# Editing a nanobody against an SseB domain protein

The target is an SseB protein N-terminal domain-containing protein from Streptosporangium saharense, or possibly one domain of it: MTSALFVPVRRGRIANSLRLFTTPGGERIVAAFTSSARLRFVLGVGHPWVRLAYPALRALIRELEVDRVVVDPVAMPIRRHHGRSVA

The starting nanobody is: EVQLVESGGGLVQPGRSLTLSCAASGFTFGDSVLGWYRQAPGKQRELVAAILEGITIYADSVKGRFTISRDNAKNSIYLQMNSLRPEDTALYYCAIKEYNDGGNRYTDDKGYWGQGTQVTVSS

A model of the two together, with the target as the first chain:
């Protein structure tokens, strides 16, 4: 069985939207975490998230031309993409 | 048999709003990616917005202006389009794409598509 990941989102009025990040090289990525503690460490206390299995996450993002999914980023240089980020 | 019927397109001035609707039949929304796509003349079809399990994604060009939603009771998907621009002019398609939950592979080209509804944003 596939384990669900903690996937960062931004709150929306009707639904939560998936957060995307852009590396310094222009690569579009999705970050996902194996625990909420790791997510909070990288993105801050109170950053909203949802649980989503990896196959479901992959299916959702294939149409966005996301270059890759990064699981448990810790010291990754992540640039903002029209939103807030820490790194 | 899965059928998707889009409606709500039309001709509008820049800065105005439209709501697109997609009625689905022969399908229960379950474990599927529900989406809106668009194709302008001479361009490839592109994702506008998608929703899976209450999680949404948007193309950068529409983020903050468009909102996808679904109504499971009505088996319908909606796209609220605000602050329309001429570059939003396109044929808009509703799509349902299944992903591999119990099979061997997932393909982005497999899915069910509507016939499209035209949106034209012009002075």
């Amino acid at each position: 069985m596939t384990s669900a990941l903690f996937v960062p989102v931004r709150r929306g009025r009707i639904a939560n939207s998936l957060r995307l990040f852009t590396t310094p090289g222009g690569e579009r990525i999705v970050a996902a975490f194996t625990s909420s503690a790791r997510l909070r460490f990288v993105l801050g206390v109170g950053h909203p998230w949802v649980r989503l299995a990896y196959p479901a996450l992959r299916a959702l993002i294939r149409e966005l031309e996301v270059d890759r999914v990064v699981v448990d980023p810790v010291a990754m240089p992540i640039r903002r993409h029209h939103g807030r980020s820490v790194a | 048999e899965v059928q998707l019927v889009e409606s709500g397109g039309g001709l509008v001035q820049p800065g105005r709003s439209l709501t697109l609707s997609c009625a689905a039949s022969g399908f229960t929304f379950g474990d599927s990616v529900l989406g809106w796509y668009r194709q302008a003349p001479g361009k490839q079809r592109e994702l506008v917005a998608a929703i899976l399990e209450g999680i949404t994604i948007y193309a950068d060009s529409v983020k903050g202006r468009f909102t996808i939603s679904r109504d499971n009771a009505k088996n319908s998907i909606y796209l609220q389009m605000n602050s329309l621009r001429p570059e939003d002019t396109a044929l808009y398609y509703c799509a349902i794409k299944e992903y591999n939950d119990g099979g061997n592979r997932y393909t982005d080209d497999k899915g069910y598509w509507g016939q499209g509804t035209q949106v034209t944003v012009s002075s």

The site combines a target helix running from Pro55 to Leu64, a target loop from Ile14 to Leu18, and the target strand residues Val50 and Leu52. The target helix offers both nonpolar side chains (Ala56, Ala59, Leu60, Leu64) and charged ones (Arg58, Arg62, Glu63).

Numbering is sequential along each chain rather than by an antibody scheme, and residues belong to the nanobody unless identified as the target's. Each variant is made from, and compared with, the best design so far, called the parent. All structures and binding effects here are computed, not measured.

## CDR2 between the target's loop and helix

Relative to the starting parent, Ile57→His is expected to bind far worse. Ile57, in CDR2, rests against target Leu18, Leu60 and Leu64, bridging loop and helix. The variant cannot be placed reliably on the target, so it is only an inference that a flat, polar ring fits poorly among these leucines.

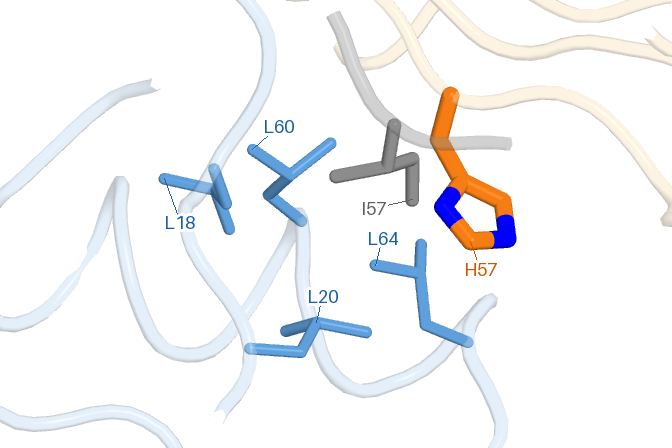
Ile57→His beside target Leu18, Leu20, Leu60 and Leu64, with the old side chain gray, the new one orange and target residues blue. Throughout, dashed lines are the polar contacts of just the one model drawn; the text counts only contacts that most of the models share.

Ala50→Arg with Ile57→Leu is predicted to weaken binding. In the parent, Ala50 of CDR2 just grazes target Leu60, while the variant yields no dependable complex. A long, charged arginine may suit that nonpolar surface badly, or leucine's different branching may disturb the packing at 57.

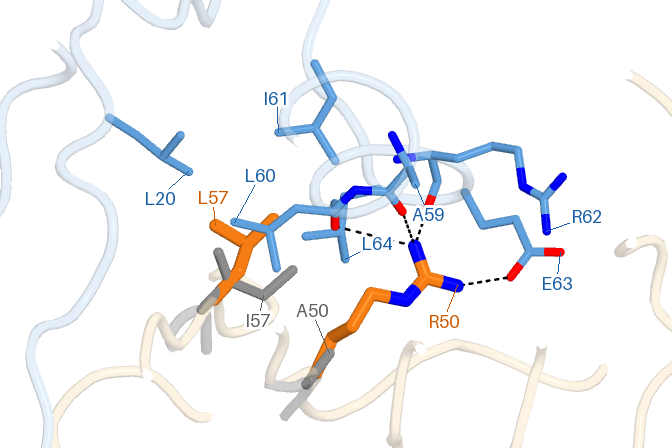
Ala50→Arg and Ile57→Leu near target Leu20 and the target helix from Ala59 to Leu64.

In the variant combining Ile57→Leu and Tyr99→Phe, predicted recognition of the target is far poorer. Tyr99 in CDR3 lies against target Pro55, Ala56 and Ala59, and phenylalanine removes only its hydroxyl. The new contacts are uncertain. Leu57 is a suspect because it also appears in the previous variant, but neither pair isolates it.

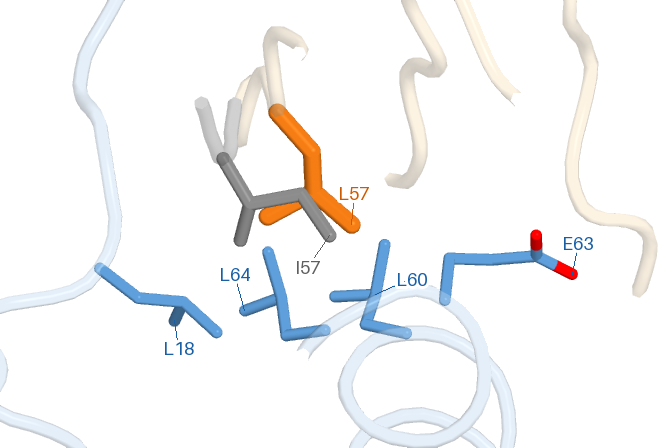
Ile57→Leu among target Leu18, Leu60, Glu63 and Leu64.

The Thr56→Ala variant outperforms the parent in modelled binding and becomes the new parent. This CDR2 position keeps its backbone-to-backbone hydrogen bonds with target Asn16 and Leu18, giving up threonine's side-chain bond to the target Asn16 backbone. Nearby, Glu53 gains contact with target Leu52. The main chain seems to do the work at 56, and a small side chain may let it settle more easily.

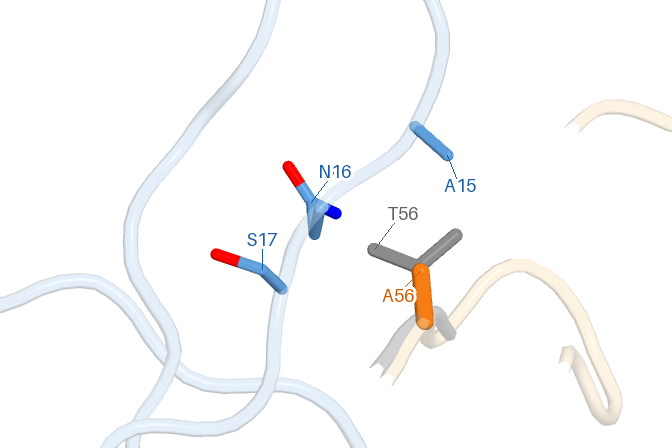
Thr56→Ala alongside target Ala15, Asn16 and Ser17.

Given Ala56→Ile and Asp108→Ser, expected binding drops. Ile56 leans on target Ala15 but loses the backbone pairing. The nanobody shifts, and despite some new contacts, Val33, Ile55 and Ile57 part from target Leu60, Leu52 and Leu18, respectively. In CDR3, Ser108 brushes target Arg62 and Glu63, where aspartate had no lasting contact. Bulk at 56 is a plausible cause, though it is not tested alone.

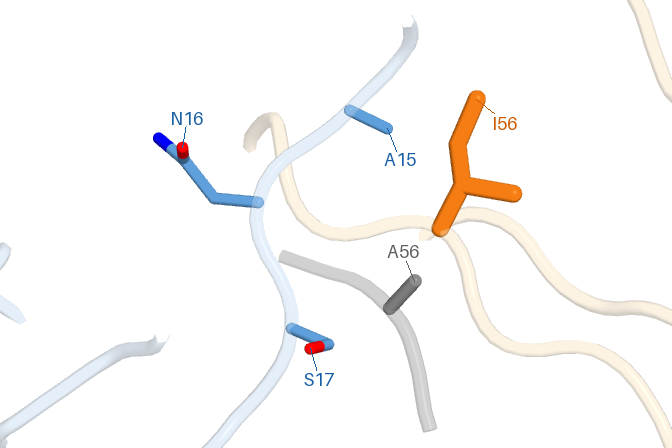
Ala56→Ile alongside target Ala15, Asn16 and Ser17.

Compared with the parent, Tyr58→Leu is predicted to bind worse. The CDR2 tyrosine lies against target Ser17, which leucine hardly reaches. A broad ring may cover this part of the target loop better than a shorter, branched side chain.

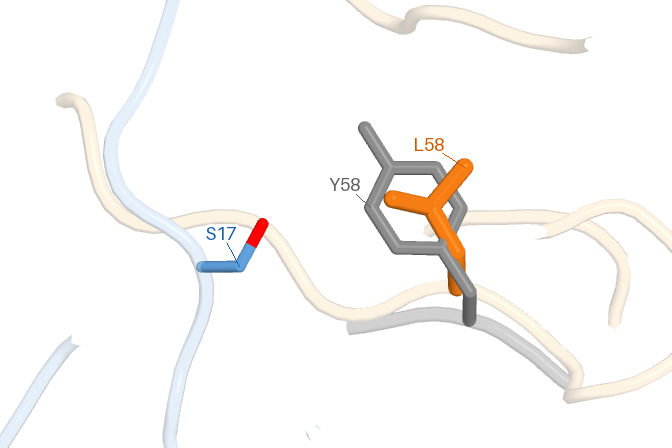
Tyr58→Leu next to target Ser17.

## CDR2 and its neighbouring loops

Ile55→Leu with Lys97→Arg is predicted to improve binding, and both edits are carried forward. In CDR2, Leu55 retains contact with target Leu18, Val50 and Leu60 while trading target Leu52 for target Val9 and Ser17. In CDR3, Arg97 preserves lysine's salt bridge to target Glu63. Each edit changes shape while conserving chemistry, and either could supply the gain.

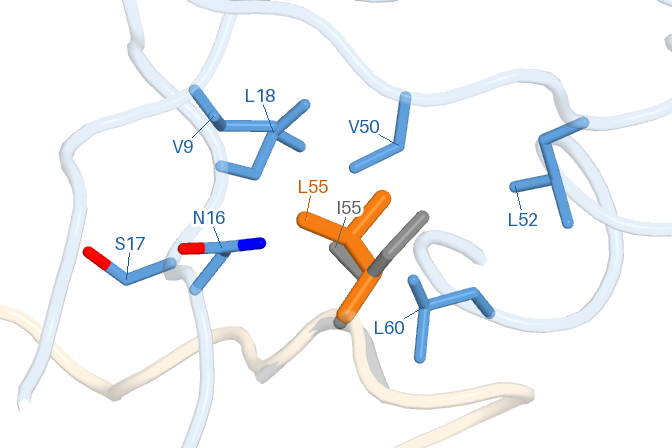
Ile55→Leu among target Val9, Ser17, Leu18, Val50, Leu52 and Leu60.

With Ser32→Ala and Ala56→Thr, computed recognition of the target is far poorer. Ser32 in CDR1 has no persistent target contact, whereas Ala56 pairs with the target loop's backbone. No trustworthy arrangement emerges for the variant. The result agrees with the earlier preference for alanine at 56, though the CDR1 edit may contribute.

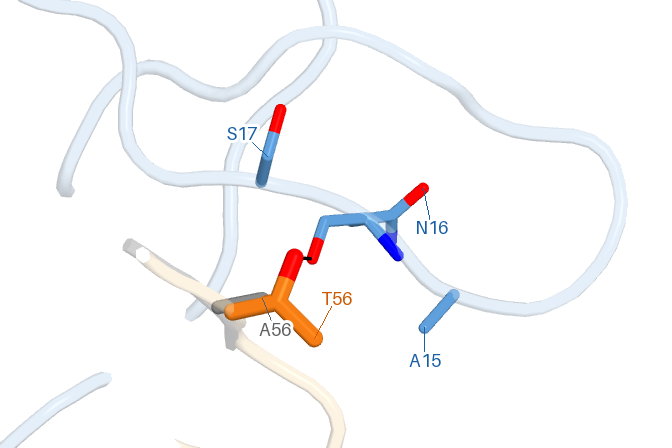
Ala56→Thr alongside target Ala15, Asn16 and Ser17.

The variant with Ile57→Asn and Gly111→Lys outperforms the parent in predicted binding and replaces it. Asn57 leaves target Leu60 and Ile61, but touches target Ser17, Leu18 and Leu64 and hydrogen-bonds to the target Leu18 backbone. In CDR3, Lys111 forms a salt bridge to target Glu63, where glycine made no stable contact.

The nanobody also shifts. Val33 and Arg97 gain packing against target Glu63 as framework Tyr37 and Leu47 lose it, and Gly54 loses its backbone bond to target Asn16. The new polar interactions may outweigh these losses, but the credit cannot be divided between the edits.

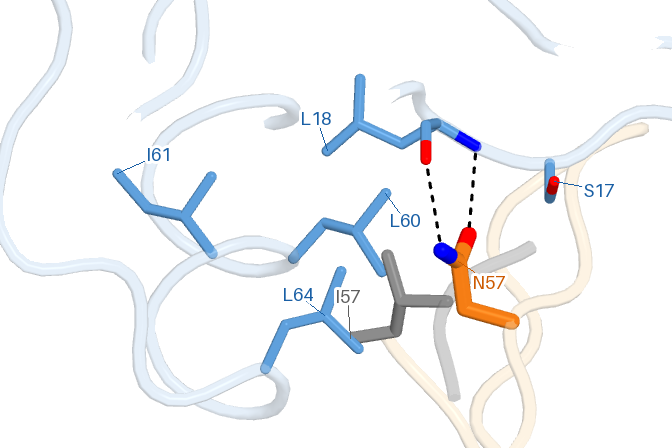
Ile57→Asn among target Ser17, Leu18, Leu60, Ile61 and Leu64.

Given Asn57→Phe, modelled binding drops sharply. The ring lies against target Leu20 and Leu64 and cannot supply asparagine's hydrogen bond. Gly54 and Ala56 gain backbone bonds to the target loop, while Leu55 exchanges target Val50 for target Leu18. Together with the histidine result, this suggests that position 57 accommodates rings poorly.

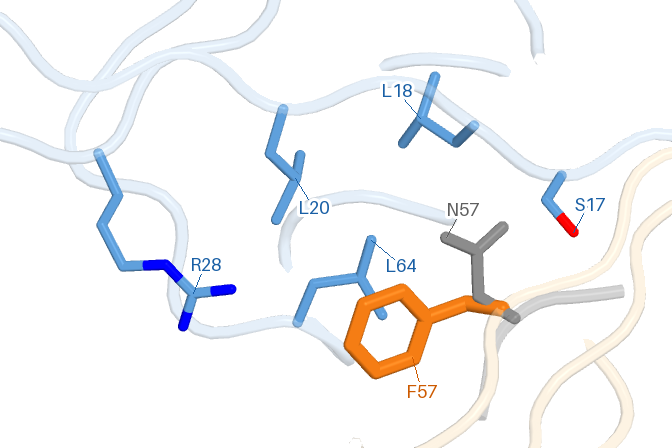
Asn57→Phe near target Ser17, Leu18, Leu20, Arg28 and Leu64.

## Along the target helix and around its edges

Relative to the parent, Leu52→Gly with Tyr106→Trp is predicted to bind about the same, so the parent stays. Leu52 in CDR2 covers target Ala56 and Leu60, while glycine only skims the latter. Trp106 in CDR3 loses tyrosine's contacts with target Arg58 and Arg62, including a backbone hydrogen bond. Glu53 now packs against target Leu52, Ala56 and Leu60, which may compensate.

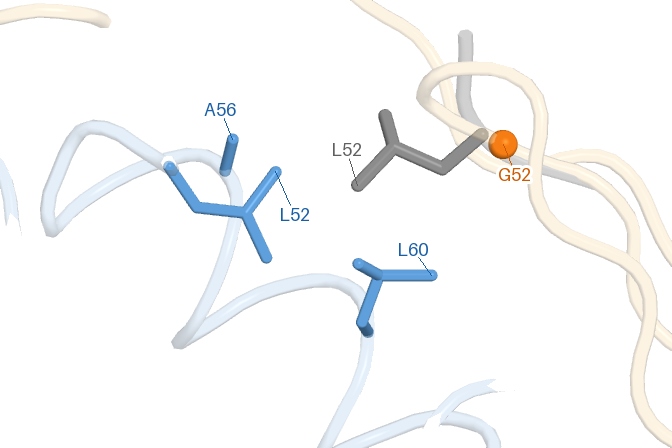
Nanobody Leu52→Gly opposite target Leu52, Ala56 and Leu60.

Asn57→Arg with Asn104→Ile is expected to weaken binding greatly. In the parent, Asn57 bonds to the target loop and Asn104 of CDR3 makes a backbone hydrogen bond with target Arg58. The variant's placement is unresolved. Arginine may be too long and charged for the leucines around 57, but Ile104 could also matter.

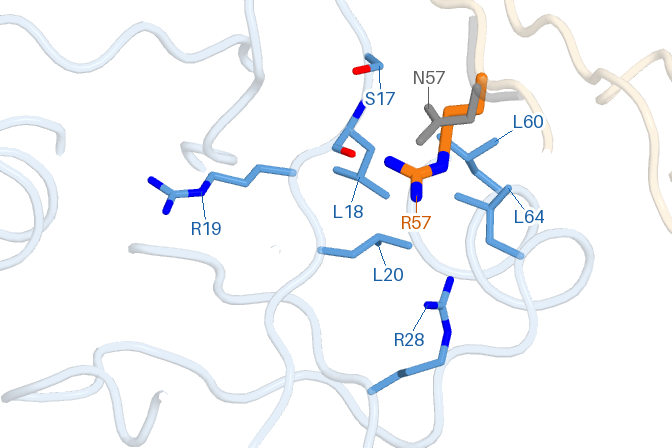
Asn57→Arg, overlaid on the parent's pose, near target Ser17, Leu18, Arg28, Leu60 and Leu64.

In the Arg97→Trp variant, predicted recognition is far poorer. Arg97 lies along target Ala59, Arg62 and Glu63, pairing with the glutamate despite the nearby positive charge. Tryptophan gives no reliable complex. Since both lysine and arginine make this salt bridge, lost charge is a likely explanation, perhaps compounded by the ring's bulk.

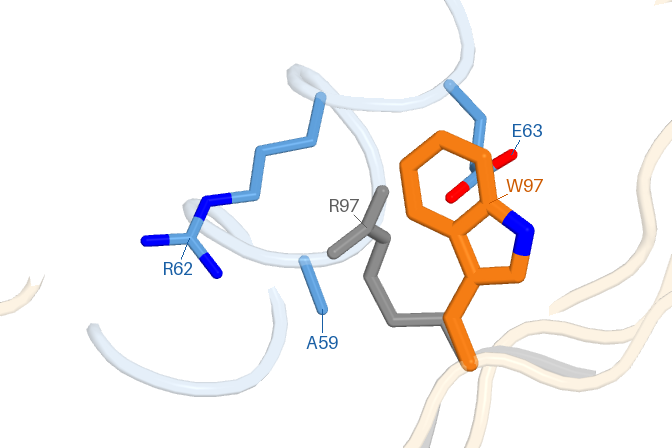
Arg97→Trp, overlaid on the parent's pose, beside target Ala59, Arg62 and Glu63.

The Glu53→Asn variant's computed binding roughly parallels the parent's, and the edit is not kept. Glu53 in CDR2 only brushes target Leu52 and Ala56, and asparagine makes no lasting contact. With the nanobody's own Leu52 in place, there seems little to lose here.

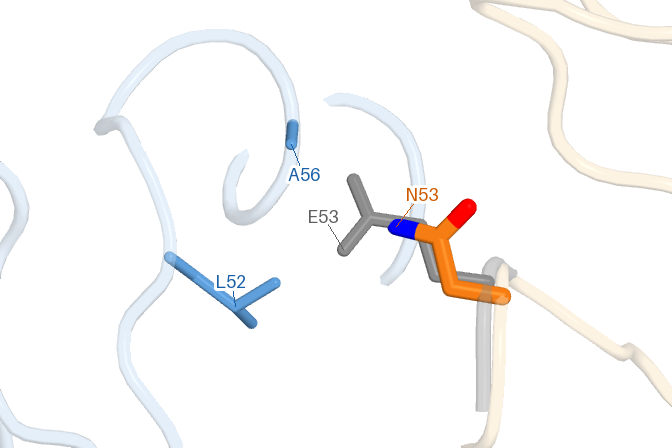
Glu53→Asn near target Leu52 and Ala56.

Given Tyr106→Ser and Lys111→Thr, predicted binding drops. Ser106 lets go of target Arg58 and Arg62, and Thr111 loses the salt bridge to target Glu63. Elsewhere, new contacts by Ala56 and framework Thr67 with the target loop accompany lost packing at Leu55 and Arg97. The Trp106 variant held level without tyrosine's contacts, which points tentatively to the missing lysine.

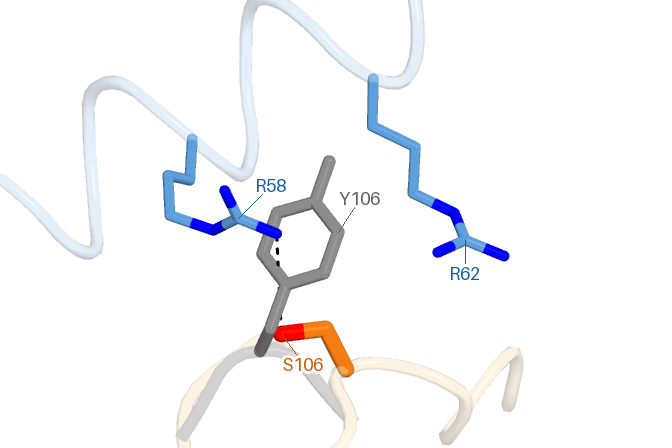
Tyr106→Ser beside target Arg58 and Arg62.

Against the parent, Gly54→Asn with Tyr106→Gln is expected to bind about the same, and neither edit is kept. Position 54 in CDR2 grazes target Ala15 and Asn16 with either residue. Gln106 loses the contacts with target Arg58 and Arg62, again suggesting that they are dispensable at this position.

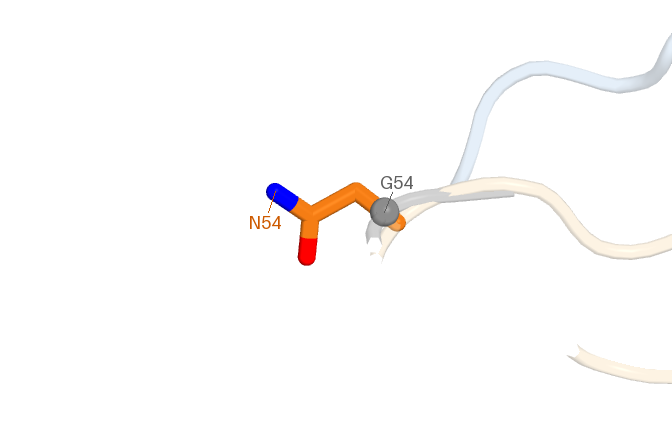
Gly54→Asn, with no target residue close enough to be drawn.

## The whole interface

The best design carries Ile55→Leu, Thr56→Ala, Ile57→Asn, Lys97→Arg and Gly111→Lys. It is predicted to bind far better than the starting nanobody, and its interface is modelled with confidence.

Its sequence is: EVQLVESGGGLVQPGRSLTLSCAASGFTFGDSVLGWYRQAPGKQRELVAAILEGLANYADSVKGRFTISRDNAKNSIYLQMNSLRPEDTALYYCAIREYNDGGNRYTDDKKYWGQGTQVTVSS

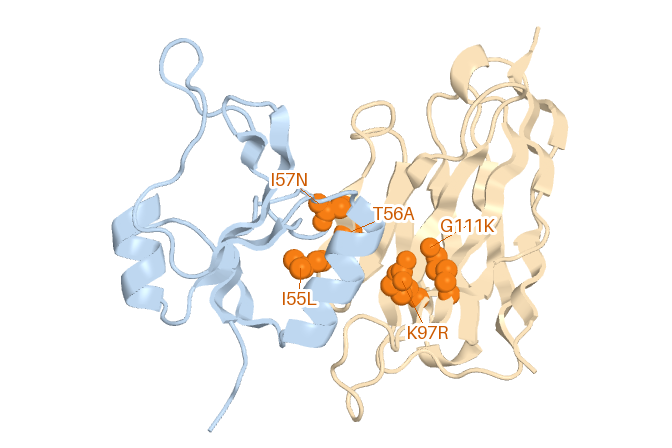
The final complex, with the target pale blue, the nanobody pale orange and side chains that differ from the start as orange spheres.

Along the target loop, the predictions favor a closely fitted CDR2, with a small alanine at 56 for backbone pairing and tyrosine retained at 58. They also favor leucine at 55 and an asparagine at 57 that bonds to the target backbone, although each arrived with a partner edit.

Along the helix, they favor positive side chains at 97 and 111 facing target Glu63. Val33, Leu47, Leu52 and Tyr99 cover the nonpolar surface, and Asp109 pairs with target Arg58 and Arg62, though none of these nanobody positions is tested alone. Positions 53, 54 and 106 appear more forgiving, as does 52 when a neighbour can fill in.

The predictions argue against rings at 57, branched side chains at 56 and tryptophan at 97. On the weaker evidence of paired edits, they also discourage leucine or arginine at 57 and removing the charge at 111.